# Fitting a minibinder to the loops of a DinB-like protein

The site on this bacterial DinB-like domain-containing protein posed a mixed chemical problem. Its loops offered aromatic rings alongside acidic side chains and open backbone, while neighbouring helices added both charged and greasy patches. A binder had to cover the nonpolar surfaces without stranding the polar groups between them.

The target sequence was: MRIQDYFVDKTRRAADEAFRYAAATPAEKLDWSPMDMGRSVLDICRELAMTPKWAFDTIEGVESDYSENAMAELRKMQAAWTTVEACKAKWEEHAMDFYELVKNLPDSRLTETRWLPYEGGRDFTMIEMLEYASWNCNYHAGQIAYIQILLGDKEMH

The starting minibinder, 85 residues long, was: SFLEYIVSAVKNGDELSNKDLQKVYVEALNNAGVDYAPDDEEFLEFLKEYLGDYLSDEEIEKLFQQFKKKFSGDFLEFLNFLMRR

The two are predicted to dock like this:
Amino acid sequence: MRIQDYFVDKTRRAADEAFRYAAATPAEKLDWSPMDMGRSVLDICRELAMTPKWAFDTIEGVESDYSENAMAELRKMQAAWTTVEACKAKWEEHAMDFYELVKNLPDSRLTETRWLPYEGGRDFTMIEMLEYASWNCNYHAGQIAYIQILLGDKEMH
Amino acid sequence: SFLEYIVSAVKNGDELSNKDLQKVYVEALNNAGVDYAPDDEEFLEFLKEYLGDYLSDEEIEKLFQQFKKKFSGDFLEFLNFLMRR
């Protein structure tokens, strides 16, 4: 199995799990957050909807616009995604481009590195960049499952 | 080097890319030993500590204004959080 095909499969499976957990959340509880500062299931799903686009941009070195206006437009766009299904649909829309990129990524690019500001600023490998979307889905699936426990849902989804 | 590149670009009045601005941000905070998101006054001070041997206060202020133009405060707080991962 090519490593590129491994990450496509891993990312599809991680996303399916994260959105399956999220979909088990009652609609009236989607905006509930733990404590005053916790994240809601819907807020997490809005981030996940953007994850494959950001993963694509990272692999290709595309610079995003992080100005006040651009961030406000992003938040406004995300605010229109009021259900888990809407967020999942946006994930699928962005993931089509990400999966195509990864499937067609030549082996010669697997040795590429790219400086990213995370972890105090360092060069990240192509493998680390390929992993990001699935890692983010797994991390947030854990958060969603924990929110559901706090809401009284003890099922494994 | 990256430092020589940044100093030259600022002296030439060039606008830096988002990635190069992120590198300057990370380096300025690393140089100051800071692991929190600074306010504007603190960040400008950190830029002066990092670049003051090479750039005038006016040149550093212009660089600071590029940050204000290109990065929301919310993004910089998020970036600082991720830098600590």
């Amino acid at each position: 199995m090519r490593i590129q095909d491994y990450f496509v499969d891993k990312t599809r499976r991680a996303a399916d799990e994260a959105f399956r957990y999220a979909a088990a959340t009652p609609a009236e509880k989607l905006d509930w957050s733990p404590m005053d500062m916790g994240r809601s299931v819907l807020d997490i799903c809005r981030e996940l909807a953007m994850t494959p686009k950001w993963a694509f941009d990272t692999i290709e070195g595309v610079e995003s616009d992080y100005s006040e206006n651009a961030m406000a437009e992003l938040r406004k766009m995300q605010a229109a995604w009021t259900t888990v299904e809407a967020c999942k649909a946006k994930w699928e829309e962005h993931a089509m481009d990400f999966y195509e990129l990864v499937k067609n990524l030549p082996d010669s690019r697997l040795t590429e590195t790219r400086w990213l500001p995370y972890e105090g600023g360092r060069d990240f490998t192509m493998i680390e960049m390929l992993e990001y979307a699935s890692w983010n889905c797994n991390y947030h699936a854990g958060q969603i499952a924990y929110i559901q426990i706090l809401l009284g849902d003890k099922e494994m989804h | 080097s990256f430092l020589e590149y940044i100093v030259s670009a600022v002296k030439n009045g060039d606008e830096l890319s988002n990635k190069d601005l992120q590198k300057v941000y990370v380096e300025a905070l690393n140089n100051a030993g800071v692991d929190y998101a600074p306010d504007d006054e603190e960040f400008l001070e950190f830029l002066k500590e990092y670049l003051g041997d090479y750039l005038s206060d006016e040149e550093i202020e212009k660089l600071f204004q590029q940050f204000k133009k290109k990065f929301s405060g919310d993004f910089l707080e998020f970036l600082n959080f991720l830098m600590r991962r």

All structures and outcomes here were predictions from a structural model, plausible but untested by experiment. Each step changed the best binder so far, called the reference.

## Step 1: Gln22Tyr and Arg85Gln

Binder Gln22, in helix 2, lay against target Trp115, and the terminal Arg85 against target Trp135. With tyrosine and glutamine in their places, predicted binding was far weaker. The complex could not be modelled reliably, so no contacts explained the loss, and the starting design remained the reference.

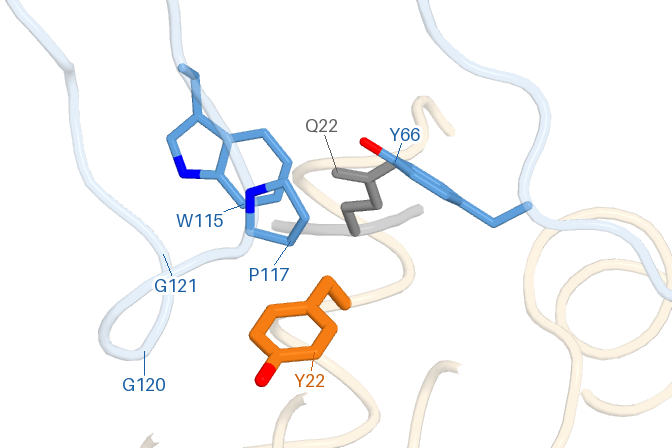
Gln22Tyr near target Tyr66, Trp115 and Pro117, with the old side chain gray, the new one orange and target residues blue. In every panel, a dashed line is a polar contact in that particular model; the text follows the consensus of the predictions, so the two can differ.

## Step 2: Asn18Gln and Met83Ser

In helix 2, binder Asn18 touched target Glu63 and hydrogen-bonded to it and to the Ser64 backbone. Binder Met83, in helix 5, bonded backbone to backbone with target Glu119 and Gly120. The pair of changes came out ahead in the prediction and became the reference.

Gln18 kept the bond to target Ser64 and also reached Tyr66. Ser83 had no stable partner, and the binder's backbone bonds to target Glu63 disappeared. Glutamine's extra reach may have outweighed those losses, although neither change was tested alone.

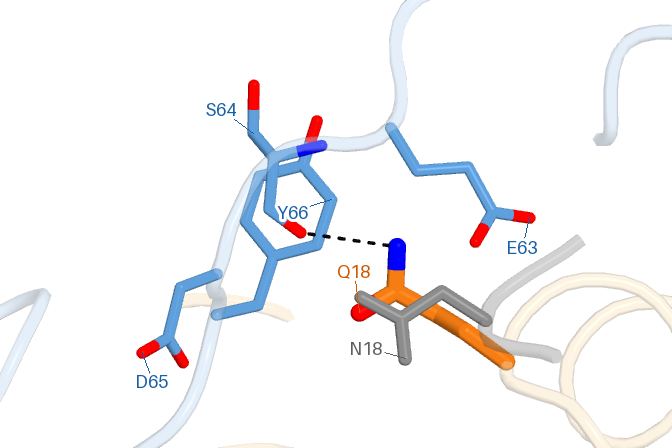
Asn18Gln beside target Glu63, Ser64 and Tyr66.

## Step 3: Gln22Ile and Arg84Ala

Binder Gln22 now rested on target Trp115 and Pro117, while Arg84, in helix 5, had no lasting contact. Computed binding went down sharply, and both changes were dropped.

Ile22 added contact with target Tyr66, but binder Lys70 lost its backbone bond to target Ser67, and packing at target Met71 and Tyr118 thinned. The branched side chain may have shifted the binder, though removing the arginine's charge could also have mattered.

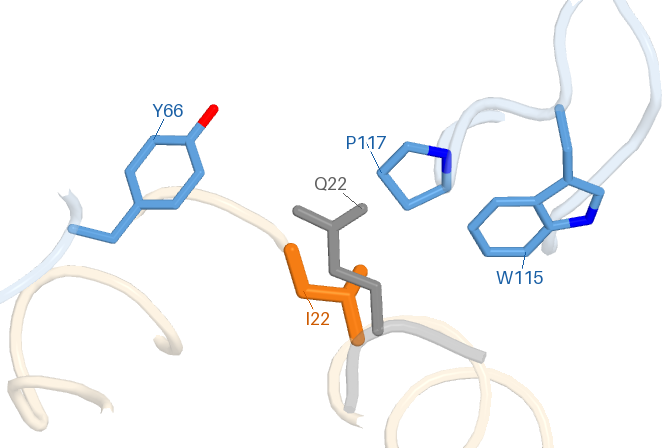
Gln22Ile among target Tyr66, Trp115 and Pro117.

## Step 4: Phe75Tyr and Phe81Leu

In binder helix 5, Phe75 leaned on target Tyr66, whereas Phe81 had no regular target partner. Predicted binding was essentially unchanged, and the reference stood. Tyr75 met the same target ring, suggesting that there was room for a hydroxyl but little use for it.

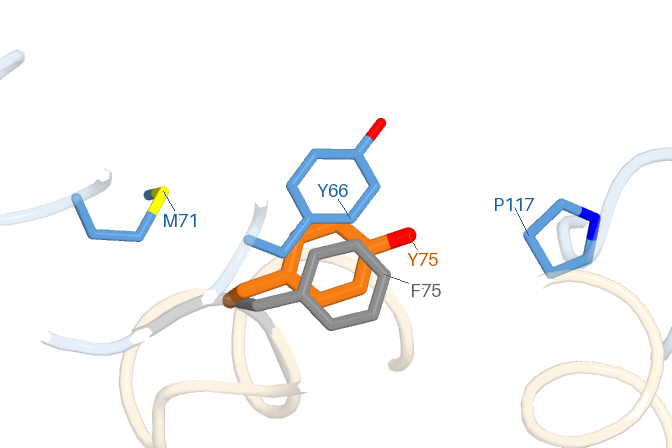
Phe75Tyr with target Tyr66, Met71 and Pro117.

## Step 5: Val26Asn and Phe81Gln

Binder Val26, in helix 2, nestled against target Trp115, Pro117 and Gly120; Phe81 was unengaged. The variant with amides at both positions was far inferior by the score and was discarded.

No dependable binding geometry emerged. Burying a polar asparagine against tryptophan and proline would plausibly be costly, but its effect could not be separated from that of Gln81.

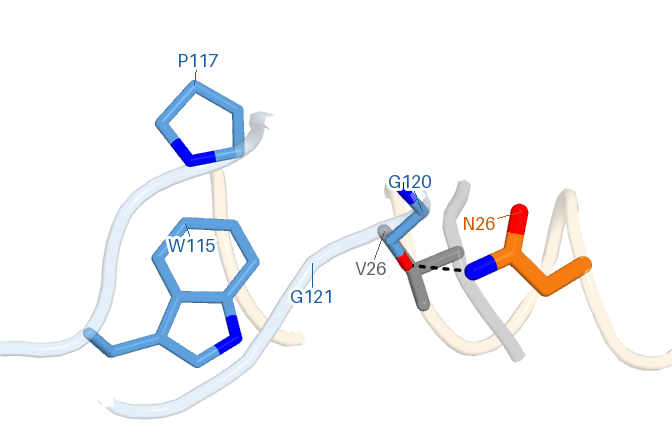
Val26Asn facing target Trp115, Pro117 and Gly120.

## Step 6: Lys69Phe and Phe75His

Binder Lys69, in helix 4, only grazed target Ser67, while Phe75 sat against target Tyr66. This variant was expected to be a much weaker binder and was not kept.

Phe69 found no stable partner. His75 still met target Tyr66, but binder Ser72 left target Met71. Histidine may have been too polar for this patch, or replacing the lysine may have unsettled helix 4.

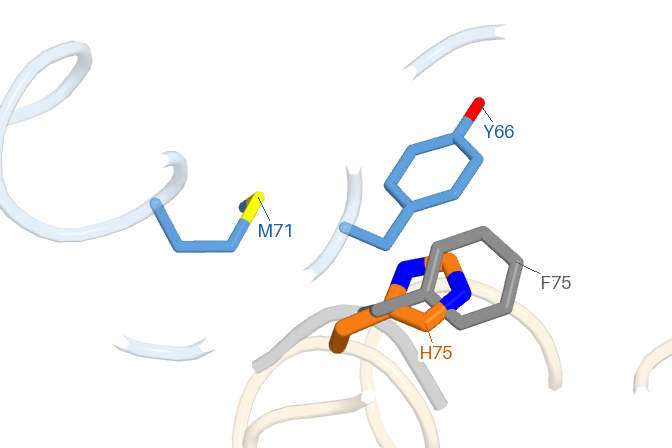
Phe75His next to target Tyr66 and Met71.

## Step 7: Gln18Leu and Phe75Leu

Binder Gln18 and Phe75 both touched target Tyr66, and the glutamine also bonded to the target's Ser64 backbone. The double leucine variant fell far behind in the prediction.

Leu18 preserved the packing, but its side chain could not hydrogen-bond. Leu75 lost steady contact, and binder Leu79 came away from target Pro117 and Tyr118. Losing either the amide or the ring could have been responsible, and the reference kept both.

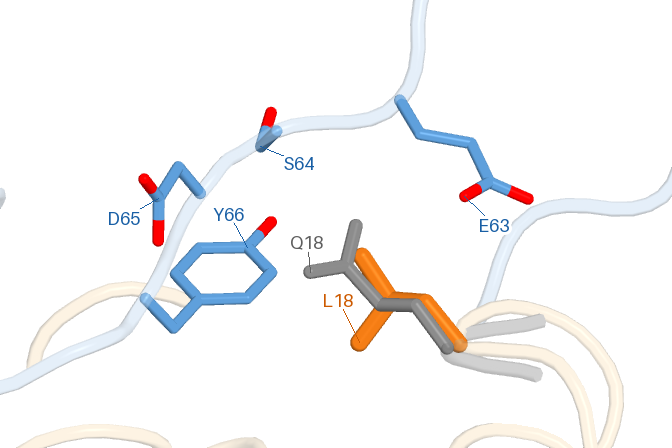
Gln18Leu alongside target Glu63, Ser64 and Tyr66.

## Step 8: Arg84Lys and Arg85Asn

At the binder's tail, Arg84 had no fixed partner, and Arg85 brushed target Arg39, Tyr139 and His140. Predicted binding was weaker after the changes, so the arginines stayed.

Lys84 remained unengaged, and Asn85 only skimmed target Trp135. Lost length or charge at the terminus might have mattered, but such faint contacts explained little.

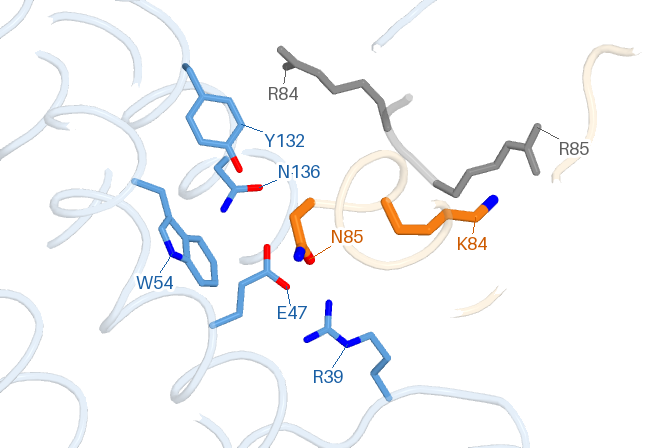
Arg85Asn and Arg84Lys, with the old binder laid onto the new pose, near target Arg39, Glu47 and Asn136.

## Step 9: Asn30Gln and Phe81Glu

Binder Asn30, in helix 2, hydrogen-bonded to the backbone of target Gly120, while Phe81 still lacked a partner. The variant came out about level in the prediction and was not adopted.

Gln30 lost that bond, and Glu81 lightly touched target Tyr139. Elsewhere, binder helix 5 gained contacts with target Met71, Glu47 and Glu119. The gains and the loss may have cancelled.

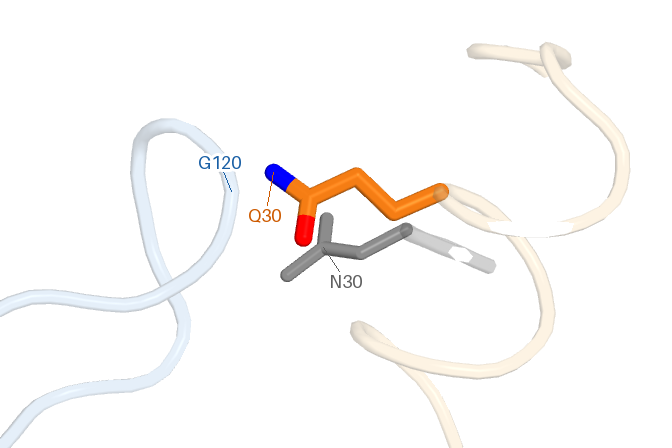
Asn30Gln beside target Gly120.

## Step 10: Lys23Arg

Binder Lys23, in helix 2, lay along target Trp115. Arginine at this position sent computed binding steeply down, and lysine was retained.

Arg23 still touched the tryptophan, and backbone bonds to target Glu63 returned. However, binder Gln18, Gln22 and Ser72 lost their packing with target Tyr66, Trp115 and Met71, respectively. Since charge was conserved, the bulkier guanidinium group probably disturbed the fit.

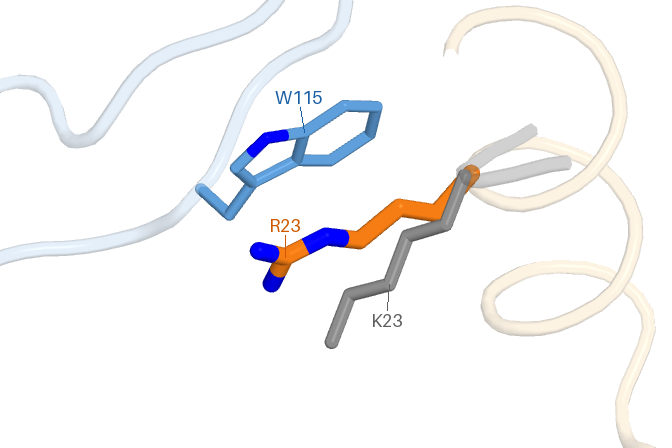
Lys23Arg against target Trp115.

## Step 11: Val26Leu

Binder Val26 fitted against target Trp115, Pro117 and Gly120. Leucine there was inferior by the score and was set aside.

Leu26 kept the tryptophan and proline but lost the glycine, as did binder Asn30, and binder Leu79 parted from target Tyr118. The larger side chain likely held the loop away. Together with step 5, this suggested a preference for a small nonpolar residue.

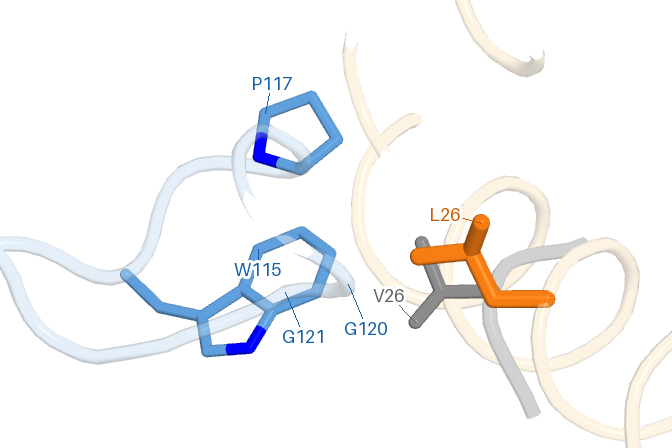
Val26Leu by target Trp115, Pro117 and Gly120.

## Step 12: Phe81Glu

Binder Phe81, with no persistent target contact, was now changed alone. Predicted binding was stronger, and this design became the reference.

Glu81 itself merely grazed target Tyr139. Around it, binder Phe75 reached target Met71, while binder Ser72 and Ser83 gained hydrogen bonds to the backbones of target Tyr66 and Glu119. The benefit therefore seemed indirect, perhaps a better seating of helix 5. By comparison, Asn30Gln had probably offset this gain in step 9.

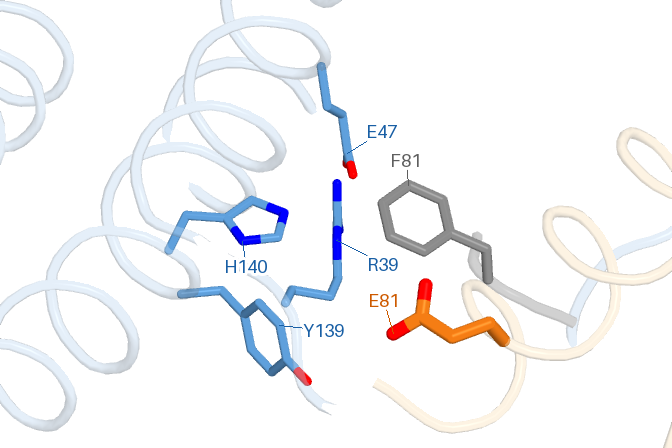
Phe81Glu near target Arg39, Glu47, Tyr139 and His140.

## Step 13: Ser17Thr

Binder Ser17, in the loop before helix 2, made no sustained contact with the target. The threonine variant came out far behind in the prediction and was dropped.

Thr17 brushed target Glu63, and binder Lys19 regained a backbone bond there. But the new contacts of binder Ser72 and Phe75 vanished, and Gln22 left target Pro117. A branched residue at the helix entrance may have tilted the interface.

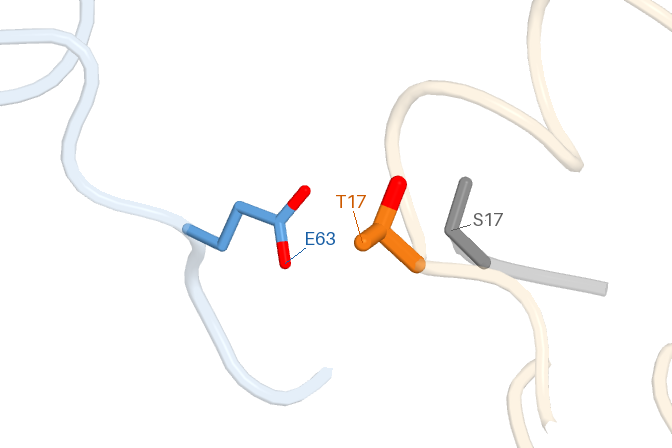
Ser17Thr next to target Glu63.

## Step 14: Lys23Arg and Leu79Val

Binder Lys23 flanked target Trp115, and Leu79, in helix 5, covered target Pro117 and Tyr118. With both changed, the design was expected to be a far weaker binder, leaving the reference in place.

Both new residues kept those partners, yet binder Lys19 and Gln22 lost their packing with target Trp115. This echoed step 10, so arginine may have sufficed for the loss; valine's share was unknown.

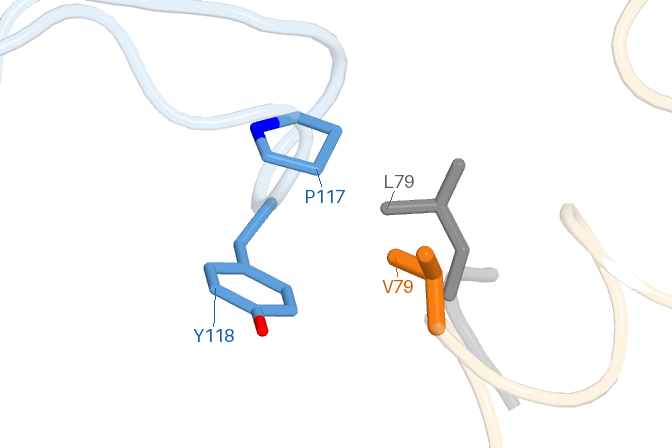
Leu79Val against target Pro117 and Tyr118.

## Step 15: Lys19Trp and Leu79Val

Binder Lys19, in helix 2, lay against target Trp115 and bonded to its backbone, while Leu79 met target Pro117 and Tyr118. Computed binding went far down, and neither change was kept.

Trp19 turned to target Thr58, Gly61 and Val62. Binder Gln22 lost target Trp115 and Pro117, and Val79 no longer reached target Tyr118. The new contacts apparently could not repay those lost, though either change might have contributed.

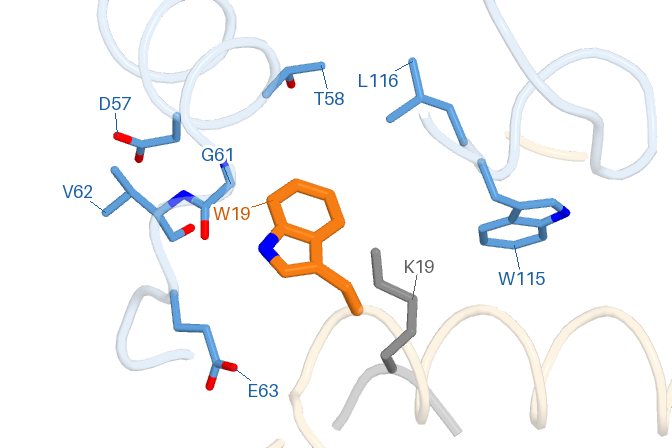
Lys19Trp with target Thr58, Gly61, Val62 and Trp115.

## The final design and the target's preferences

The best design came from step 12 and carried Asn18Gln, Phe81Glu and Met83Ser. Its interface was confidently modelled, and its predicted binding was far stronger than at the start.

Its sequence was: SFLEYIVSAVKNGDELSQKDLQKVYVEALNNAGVDYAPDDEEFLEFLKEYLGDYLSDEEIEKLFQQFKKKFSGDFLEFLNELSRR

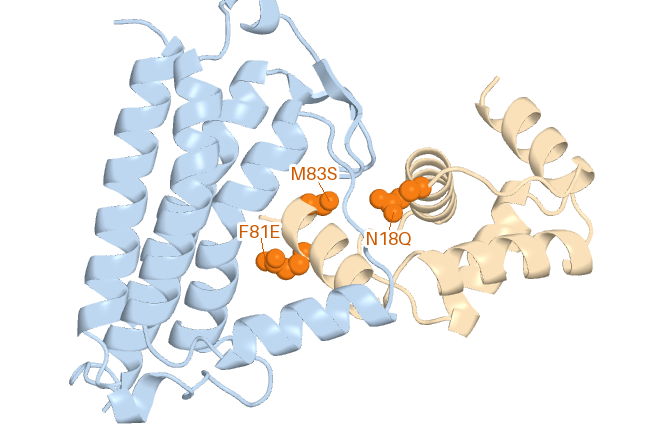
The whole final complex, with the target pale blue, the binder pale orange and side chains differing from the start as orange spheres.

The predictions favored a binder that held two target loops together. Binder Lys19, Gln22, Lys23 and a compact Val26 surrounded target Trp115, a short amide at Asn30 bonded to target Gly120, and nonpolar Leu79 and Leu82 covered target Tyr118. On the other loop, target Tyr66 was best served by glutamine at binder position 18 and phenylalanine or tyrosine at 75, with binder Lys70 and Ser72 pairing with the loop's backbone.

Toward the target's helices, the favored model placed binder Phe78 against target Trp54, and had salt bridges from binder Asp74 to target Arg75 and from binder Arg85 to target Glu47, despite the like charge of target Arg39 nearby. At the binder's edge, position 81, glutamate was preferred to phenylalanine.

The predictions disfavored extra bulk at binder positions 17, 23 and 26. Less certainly, because those changes came in pairs, they also argued against replacing binder Lys19 or Gln22, making position 26 polar, or shortening Leu79 or Arg85.